# Designing a minibinder for a DUF7336 domain-containing protein

The target is a DUF7336 domain-containing protein from Eubacteriales.

Target sequence: MKCYLMYHIHVFEDETKDYKIIGVFTSYDKALDVKGKYSSELVGFKDYPSGFCIEEFEVVGLDVAKQRTVYVIFTYIYKDGEEEELSVIKIVRNKKEFKKFIKKYKSKYKIKKNQYFEYEEHNLNEKCWQEGFITYDCKYEGNI

Starting binder: MFDLEVRVRGDPTRREARKRVYAVVRELRERGKDYAIAGRSIRTVRANGRVYSERRAYLRRLN

In silico complex, binder last:
Amino acid sequence: MKCYLMYHIHVFEDETKDYKIIGVFTSYDKALDVKGKYSSELVGFKDYPSGFCIEEFEVVGLDVAKQRTVYVIFTYIYKDGEEEELSVIKIVRNKKEFKKFIKKYKSKYKIKKNQYFEYEEHNLNEKCWQEGFITYDCKYEGNI
Amino acid sequence: MFDLEVRVRGDPTRREARKRVYAVVRELRERGKDYAIAGRSIRTVRANGRVYSERRAYLRRLN
């Protein structure tokens, strides 16, 4: 079954990036509806509307009549206390498929010493970051 | 899974950042939204030739 991952990338002035996985949607139109609301109304996201990305994934053996949860697999480089180069590489229906995929991936590709693999559990069509993000500048507010 | 990120920029102390985060939690509770702090981080930000810190809190809706 095809699913649609939506995430947001906030790029800082020094070219570093902040990634937020917003959700996994059962249709492209559901992802677009959420993007429209977040980009126009939601604090933080409305200031960075160009950061939204929607990516299609095939989730093998997923039956939405039987389950509403999927596992988003991502990889990153851990460097100097920070997670860098985050990438979603697969969405799977359960933890067994996650373990199977990672074993296959590691046998096929050279893995860097500081490269890690994790999963995040998502309920289909549910939204993360629904209150957005808020920034306070303690120097500015302290001087008013 | 997080619902809200609160960023405190400008080299805040831990106490300054916590005060701002709790103010946000209190304001949301007054509107019937209960949030818990589910994570924290600190990030170095570079802008205009300056390096400063940003303290972040990640909040999750309880209700």

Every structure and outcome here reflects a computer prediction of the interface, not a laboratory measurement.

## The first strand and the loop beyond it

Q: Binder Pro12, in a loop, rests against target Cys138. Is swapping Pro12 to Tyr positive, negative or null for predicted affinity?

A: Negative, most likely. The tyrosine finds no stable partner, and binder Asp3 loses its side-chain hydrogen bond to target Gln130. Proline's rigid ring may help hold the loop against the target.

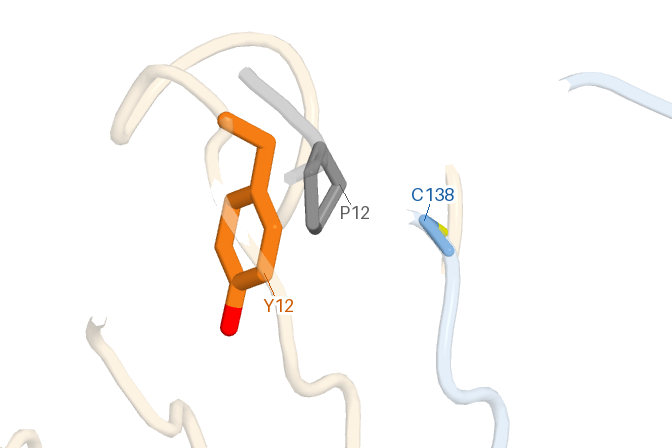
Pro12 to Tyr near target Cys138, with the old side chain gray, the new one orange and target residues blue. Throughout, dashed lines are the polar contacts of just the one model drawn; a bond that most other predictions lack is treated as absent in the text.

Q: Binder Asp3 makes backbone hydrogen bonds with target Gln130 and Glu131, and its side chain also bonds to Gln130. How would Asp3 to Asn change the modelled interaction?

A: It likely wouldn't change it, so the baseline (the best design so far) stays. Asparagine has a similar shape and keeps these bonds, suggesting that the negative charge is dispensable.

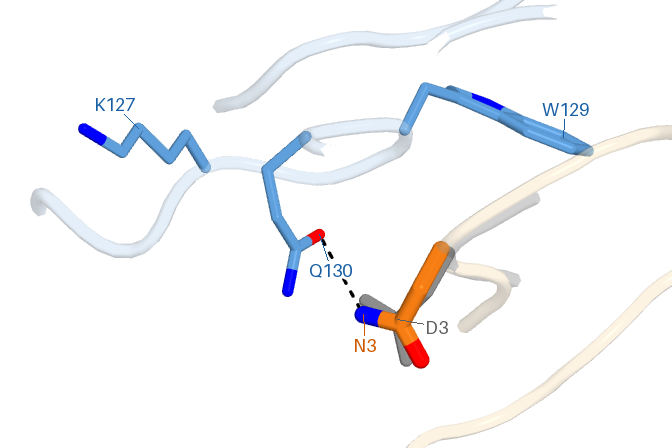
Asp3 to Asn, with target Lys127, Trp129 and Gln130.

Q: Binder Asp11, in the loop, forms a salt bridge with target Lys139. Is Asp11 to Ala good or bad for predicted binding?

A: Good, by a large margin, and this variant becomes the baseline. Alanine gives up the bridge and only grazes target Cys138. Elsewhere, among other shifts, binder Leu4 gains contact with target Phe133, and binder Arg7 with target Phe12. Exposed salt bridges often contribute little, and alanine may let the strand settle better, though the contacts don't fully explain the gain.

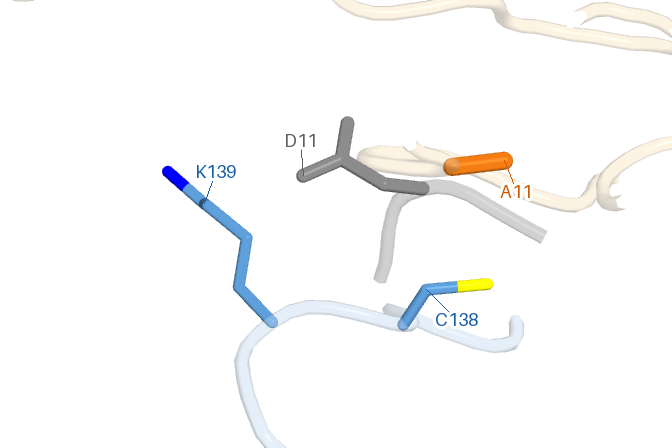
Asp11 to Ala, with target Cys138 and Lys139.

Q: Binder Val8, on the first strand, only brushes target Tyr136 and Cys138. Should we expect Val8 to Leu to bind better or worse than the baseline?

A: Worse; predicted binding drops. The binder adopts a different pose, with leucine just reaching target Glu83. Valine's branching near the backbone favors strands, so it may support the original arrangement better.

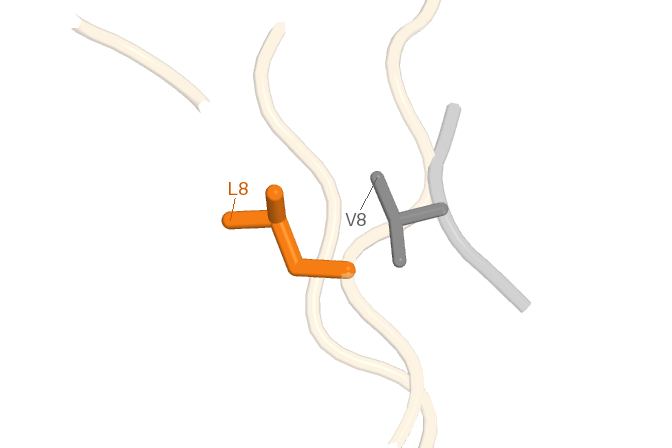
Val8 to Leu, with the baseline overlaid on the variant and no target residue close enough to draw.

## The binder face opposite target Lys20 and Trp129

Q: Binder Glu5 forms a salt bridge with target Lys20, lies against Trp129 and sits near the like-charged Asp18. Its backbone bonds to target Gly132 and Ile134. How would you rate Glu5 to Phe for predicted affinity?

A: Negative, most likely. The ring touches target Asp18, Lys20, Trp129 and Phe133, and the backbone bonds survive. But the Lys20 bridge is gone, as is one between binder Arg56 and target Asp18. Extra packing apparently cannot replace those charge pairs.

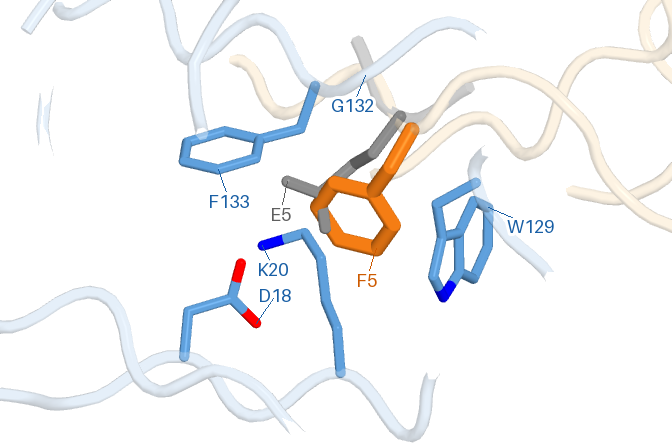
Glu5 to Phe, with target Asp18, Lys20, Trp129, Gly132 and Phe133.

Q: Starting again from glutamate and its bridge to target Lys20, how would binder Glu5 to Ile change the modelled interaction?

A: It would weaken it greatly. Isoleucine touches target Trp129 and Phe133, but loses both Lys20 and the backbone bond to Gly132. That additional break in strand pairing may be why it fares worse than phenylalanine.

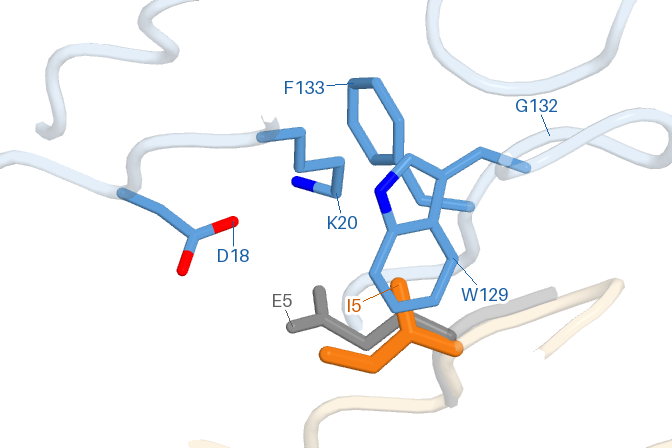
Glu5 to Ile, with target Asp18, Lys20, Trp129, Gly132 and Phe133.

Q: Binder Glu5 pairs through its backbone with target Gly132 and Ile134. Good or bad for predicted binding: Glu5 to Pro?

A: Very bad. The prediction no longer places the binder reliably. Proline lacks both the charge and the backbone NH, so it probably disrupts strand pairing as well as removing the salt bridge.

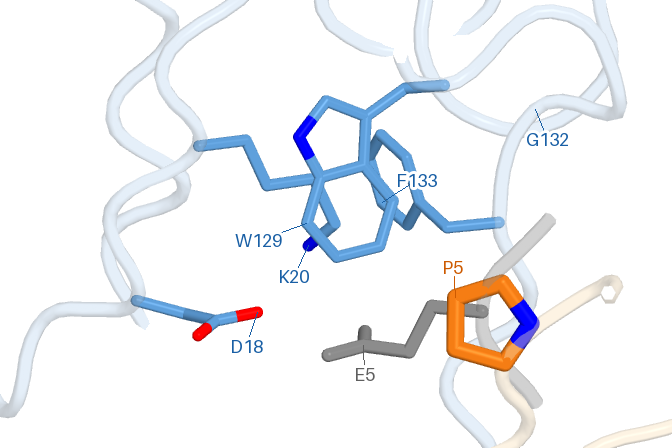
Glu5 to Pro, with target Asp18, Lys20, Trp129, Gly132 and Phe133.

Q: Binder Arg40, on the second strand, has no lasting contact with the target. Would Arg40 to Ile be expected to bind better or worse than the baseline?

A: Much worse, in the prediction. The pose changes, leaving isoleucine in faint contact with target Trp129. A new greasy patch might encourage another docking arrangement, but the contacts don't establish a cause.

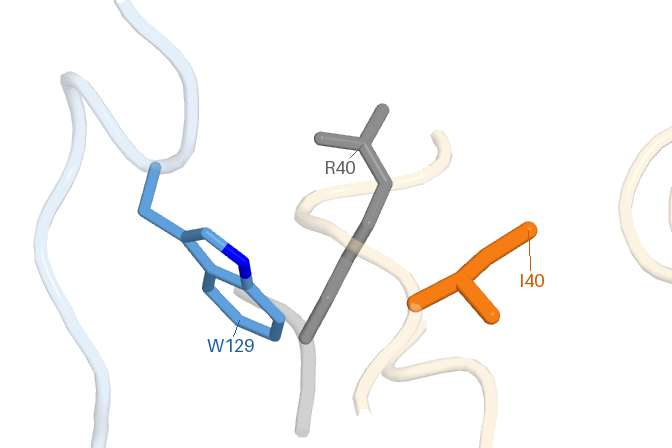
Arg40 to Ile, with the baseline overlaid on the variant and target Trp129 drawn.

## The first strand and the helix

Q: Binder Leu4 nestles against target Glu131, Gly132, Phe133 and Ile134. Is Leu4 to Glu positive, negative or null for predicted affinity?

A: Strongly negative, most likely. No dependable pose emerges. Placing a charge against this largely nonpolar patch, beside an acidic target residue, is probably costly.

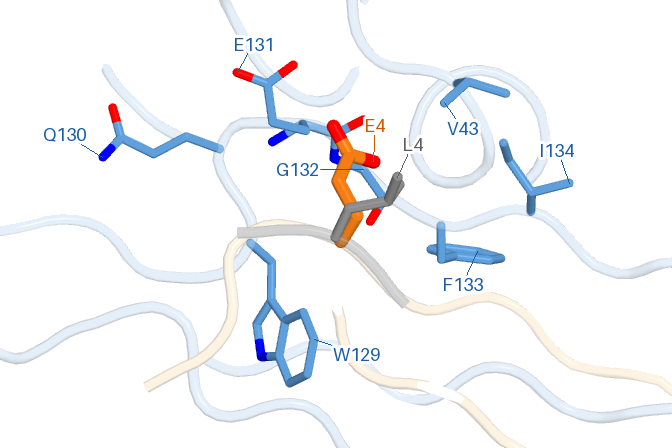
Leu4 to Glu, overlaid on the baseline pose, with target Val43 and Trp129 through Ile134.

Q: Binder Arg14, in the helix, has no consistent partner on the target. How would Arg14 to Glu change the modelled interaction?

A: It would strengthen it, and this variant becomes the baseline. Glutamate has no consistent partner either, but binder Arg7, Arg9 and Val24 gain contacts with target Thr135, Thr16 and Ile134, respectively. The effect seems indirect: a negative charge near the start of a helix could stabilize this arginine-rich binder.

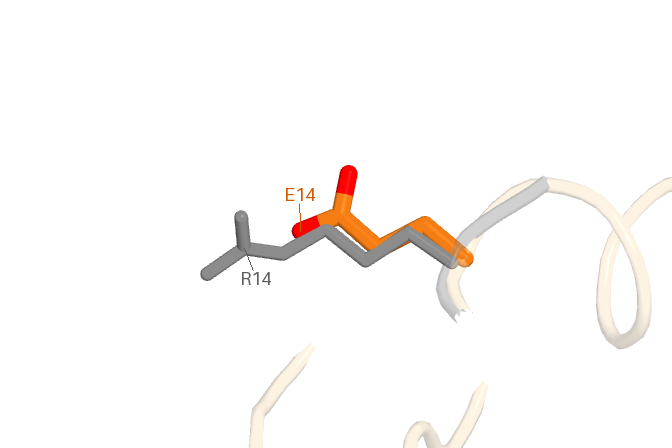
Arg14 to Glu, with no target residue close enough to draw.

Q: Binder Arg7 forms a salt bridge with target Asp18, lies against Phe12 and Thr135, and makes backbone bonds with Ile134 and Tyr136. Good or bad for predicted binding: Arg7 to Lys?

A: Neither, so arginine stays. Lysine loses contact with target Phe12 but keeps the bridge, the Thr135 contact and the backbone bonds. A long, positive side chain appears sufficient.

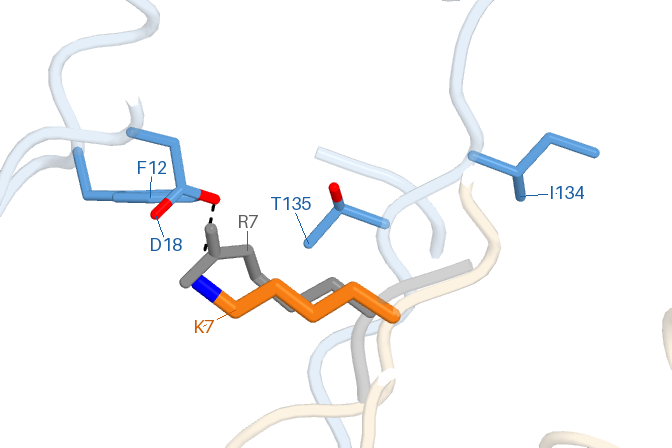
Arg7 to Lys, with target Phe12, Asp18, Ile134 and Thr135.

Q: Binder Arg9 forms a salt bridge with target Asp14, hydrogen-bonds to Thr16 and rests on Phe12 and Thr135. Should we expect Arg9 to His to bind better or worse than the baseline?

A: Far worse; predicted binding drops sharply. Histidine keeps only the position's backbone bonds to target Tyr136 and Cys138, and binder Val24 and Leu28 lose contact with target Ile134. Shorter and mostly uncharged, histidine probably cannot reach and satisfy arginine's partners.

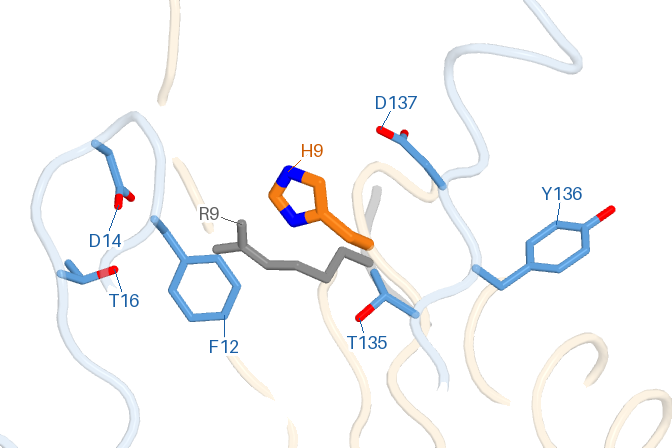
Arg9 to His, with target Phe12, Asp14, Thr16, Thr135, Tyr136 and Asp137.

Q: Binder Glu5 still pairs with target Lys20 and bonds to the Gly132 and Ile134 backbone. With Glu14 now in the binder, how would you rate Glu5 to Ile for predicted affinity?

A: Strongly negative again, most likely. Isoleucine touches target Trp129 and Phe133 but forfeits the salt bridge and the Gly132 bond. The repeat suggests a local requirement that the helix swap does not relieve.

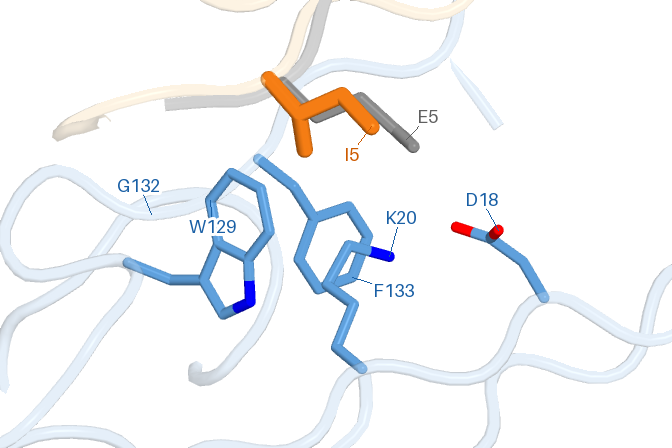
Glu5 to Ile on the current baseline, with target Asp18, Lys20, Trp129, Gly132 and Phe133.

## Around target Asp14 and Glu131

Q: Binder Gly10, in the loop, makes only glancing contact with target Cys138 and Lys139. How would Gly10 to Tyr change the modelled interaction?

A: It would strengthen it, making this variant the baseline. Tyrosine hydrogen-bonds to target Asp14 and lies against Lys139, although binder Arg9 loses its bond to target Thr16. A ring with a polar tip plausibly suits a spot offering both lysine's hydrocarbon stem and an acidic partner.

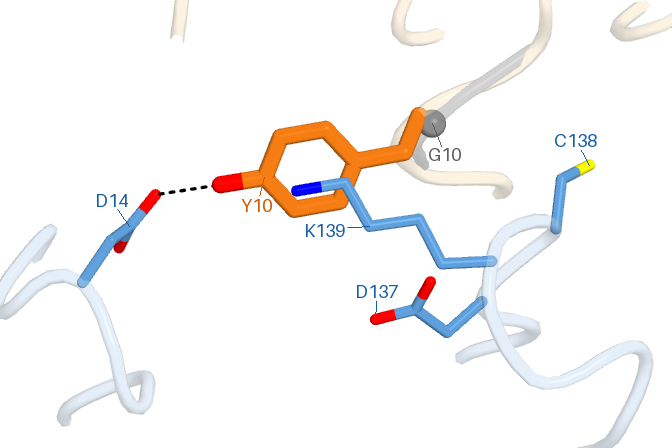
Gly10 to Tyr, with target Asp14, Asp137, Cys138 and Lys139.

Q: Binder Arg9 still forms its salt bridge with target Asp14 and touches Phe12 and Thr135. Good or bad for predicted binding: Arg9 to Asn?

A: Bad. Asparagine retains just the backbone bonds to target Tyr136 and Cys138, and binder Asp3 loses its backbone bond to target Gly132. As with histidine, lost reach and charge are the likely cause.

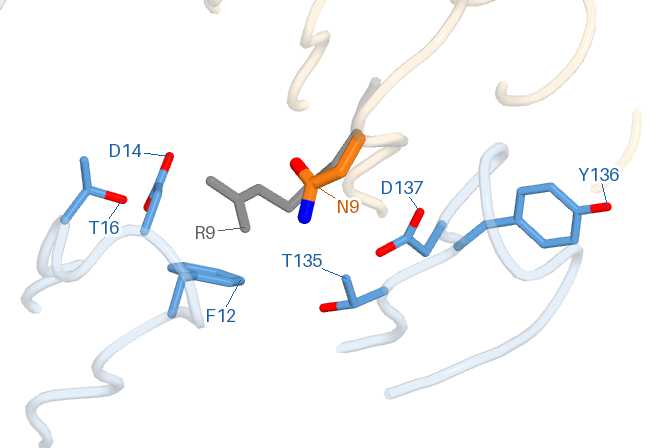
Arg9 to Asn, with target Phe12, Asp14, Thr16, Thr135, Tyr136 and Asp137.

Q: Binder Tyr35, on the second strand, lies against target Glu131 and hydrogen-bonds to it. Would Tyr35 to Lys be expected to bind better or worse than the baseline?

A: Much worse, in the prediction. Lysine makes a salt bridge with target Glu131, but the ring's packing disappears, as does binder Asp3's packing against that glutamate. A flexible charge seems a poor substitute for a firm aromatic surface here.

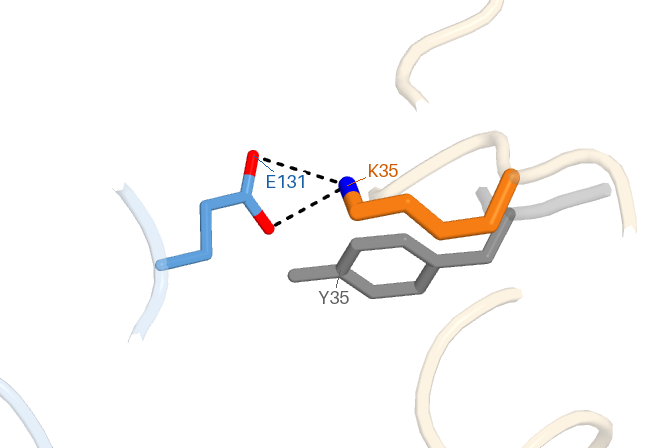
Tyr35 to Lys, with target Glu131.

## The whole interface

The best design carries Asp11 to Ala, Arg14 to Glu and Gly10 to Tyr. It is predicted to bind far better than the starting binder, with a confidently modelled interface.

Final binder: MFDLEVRVRYAPTEREARKRVYAVVRELRERGKDYAIAGRSIRTVRANGRVYSERRAYLRRLN

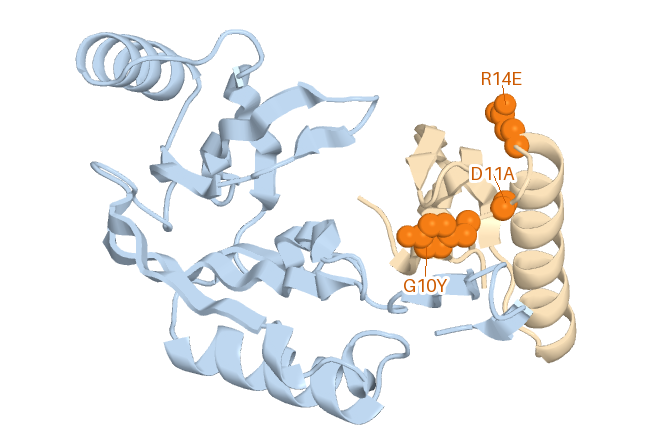
The final complex, with the target pale blue, the binder pale orange and the changed side chains as orange spheres.

The predictions favor a binder whose first strand pairs, backbone to backbone, with the target stretch from Trp129 to Cys138. Along that strand, they favor hydrophobic Leu4 against target Phe133 and Ile134, acidic Glu5 opposite target Lys20, arginine or lysine at position 7 for target Asp18, and long, positive Arg9 for target Asp14. Binder position 3 accepts aspartate or asparagine.

Around this core, they favor tyrosine at binder position 10 beside target Asp14 and Lys139, and at position 35 against target Glu131. Ala11, Pro12 and Glu14 are also preferred, perhaps for shaping the binder.

The predictions argue against charge at binder position 4, proline or hydrophobic replacements at 5, shorter side chains at 9, and trading the ring at 35 for a salt bridge. Even Val8 and Arg40, with little or no target contact, are best kept, since the swaps tried there change the pose and lower predicted binding.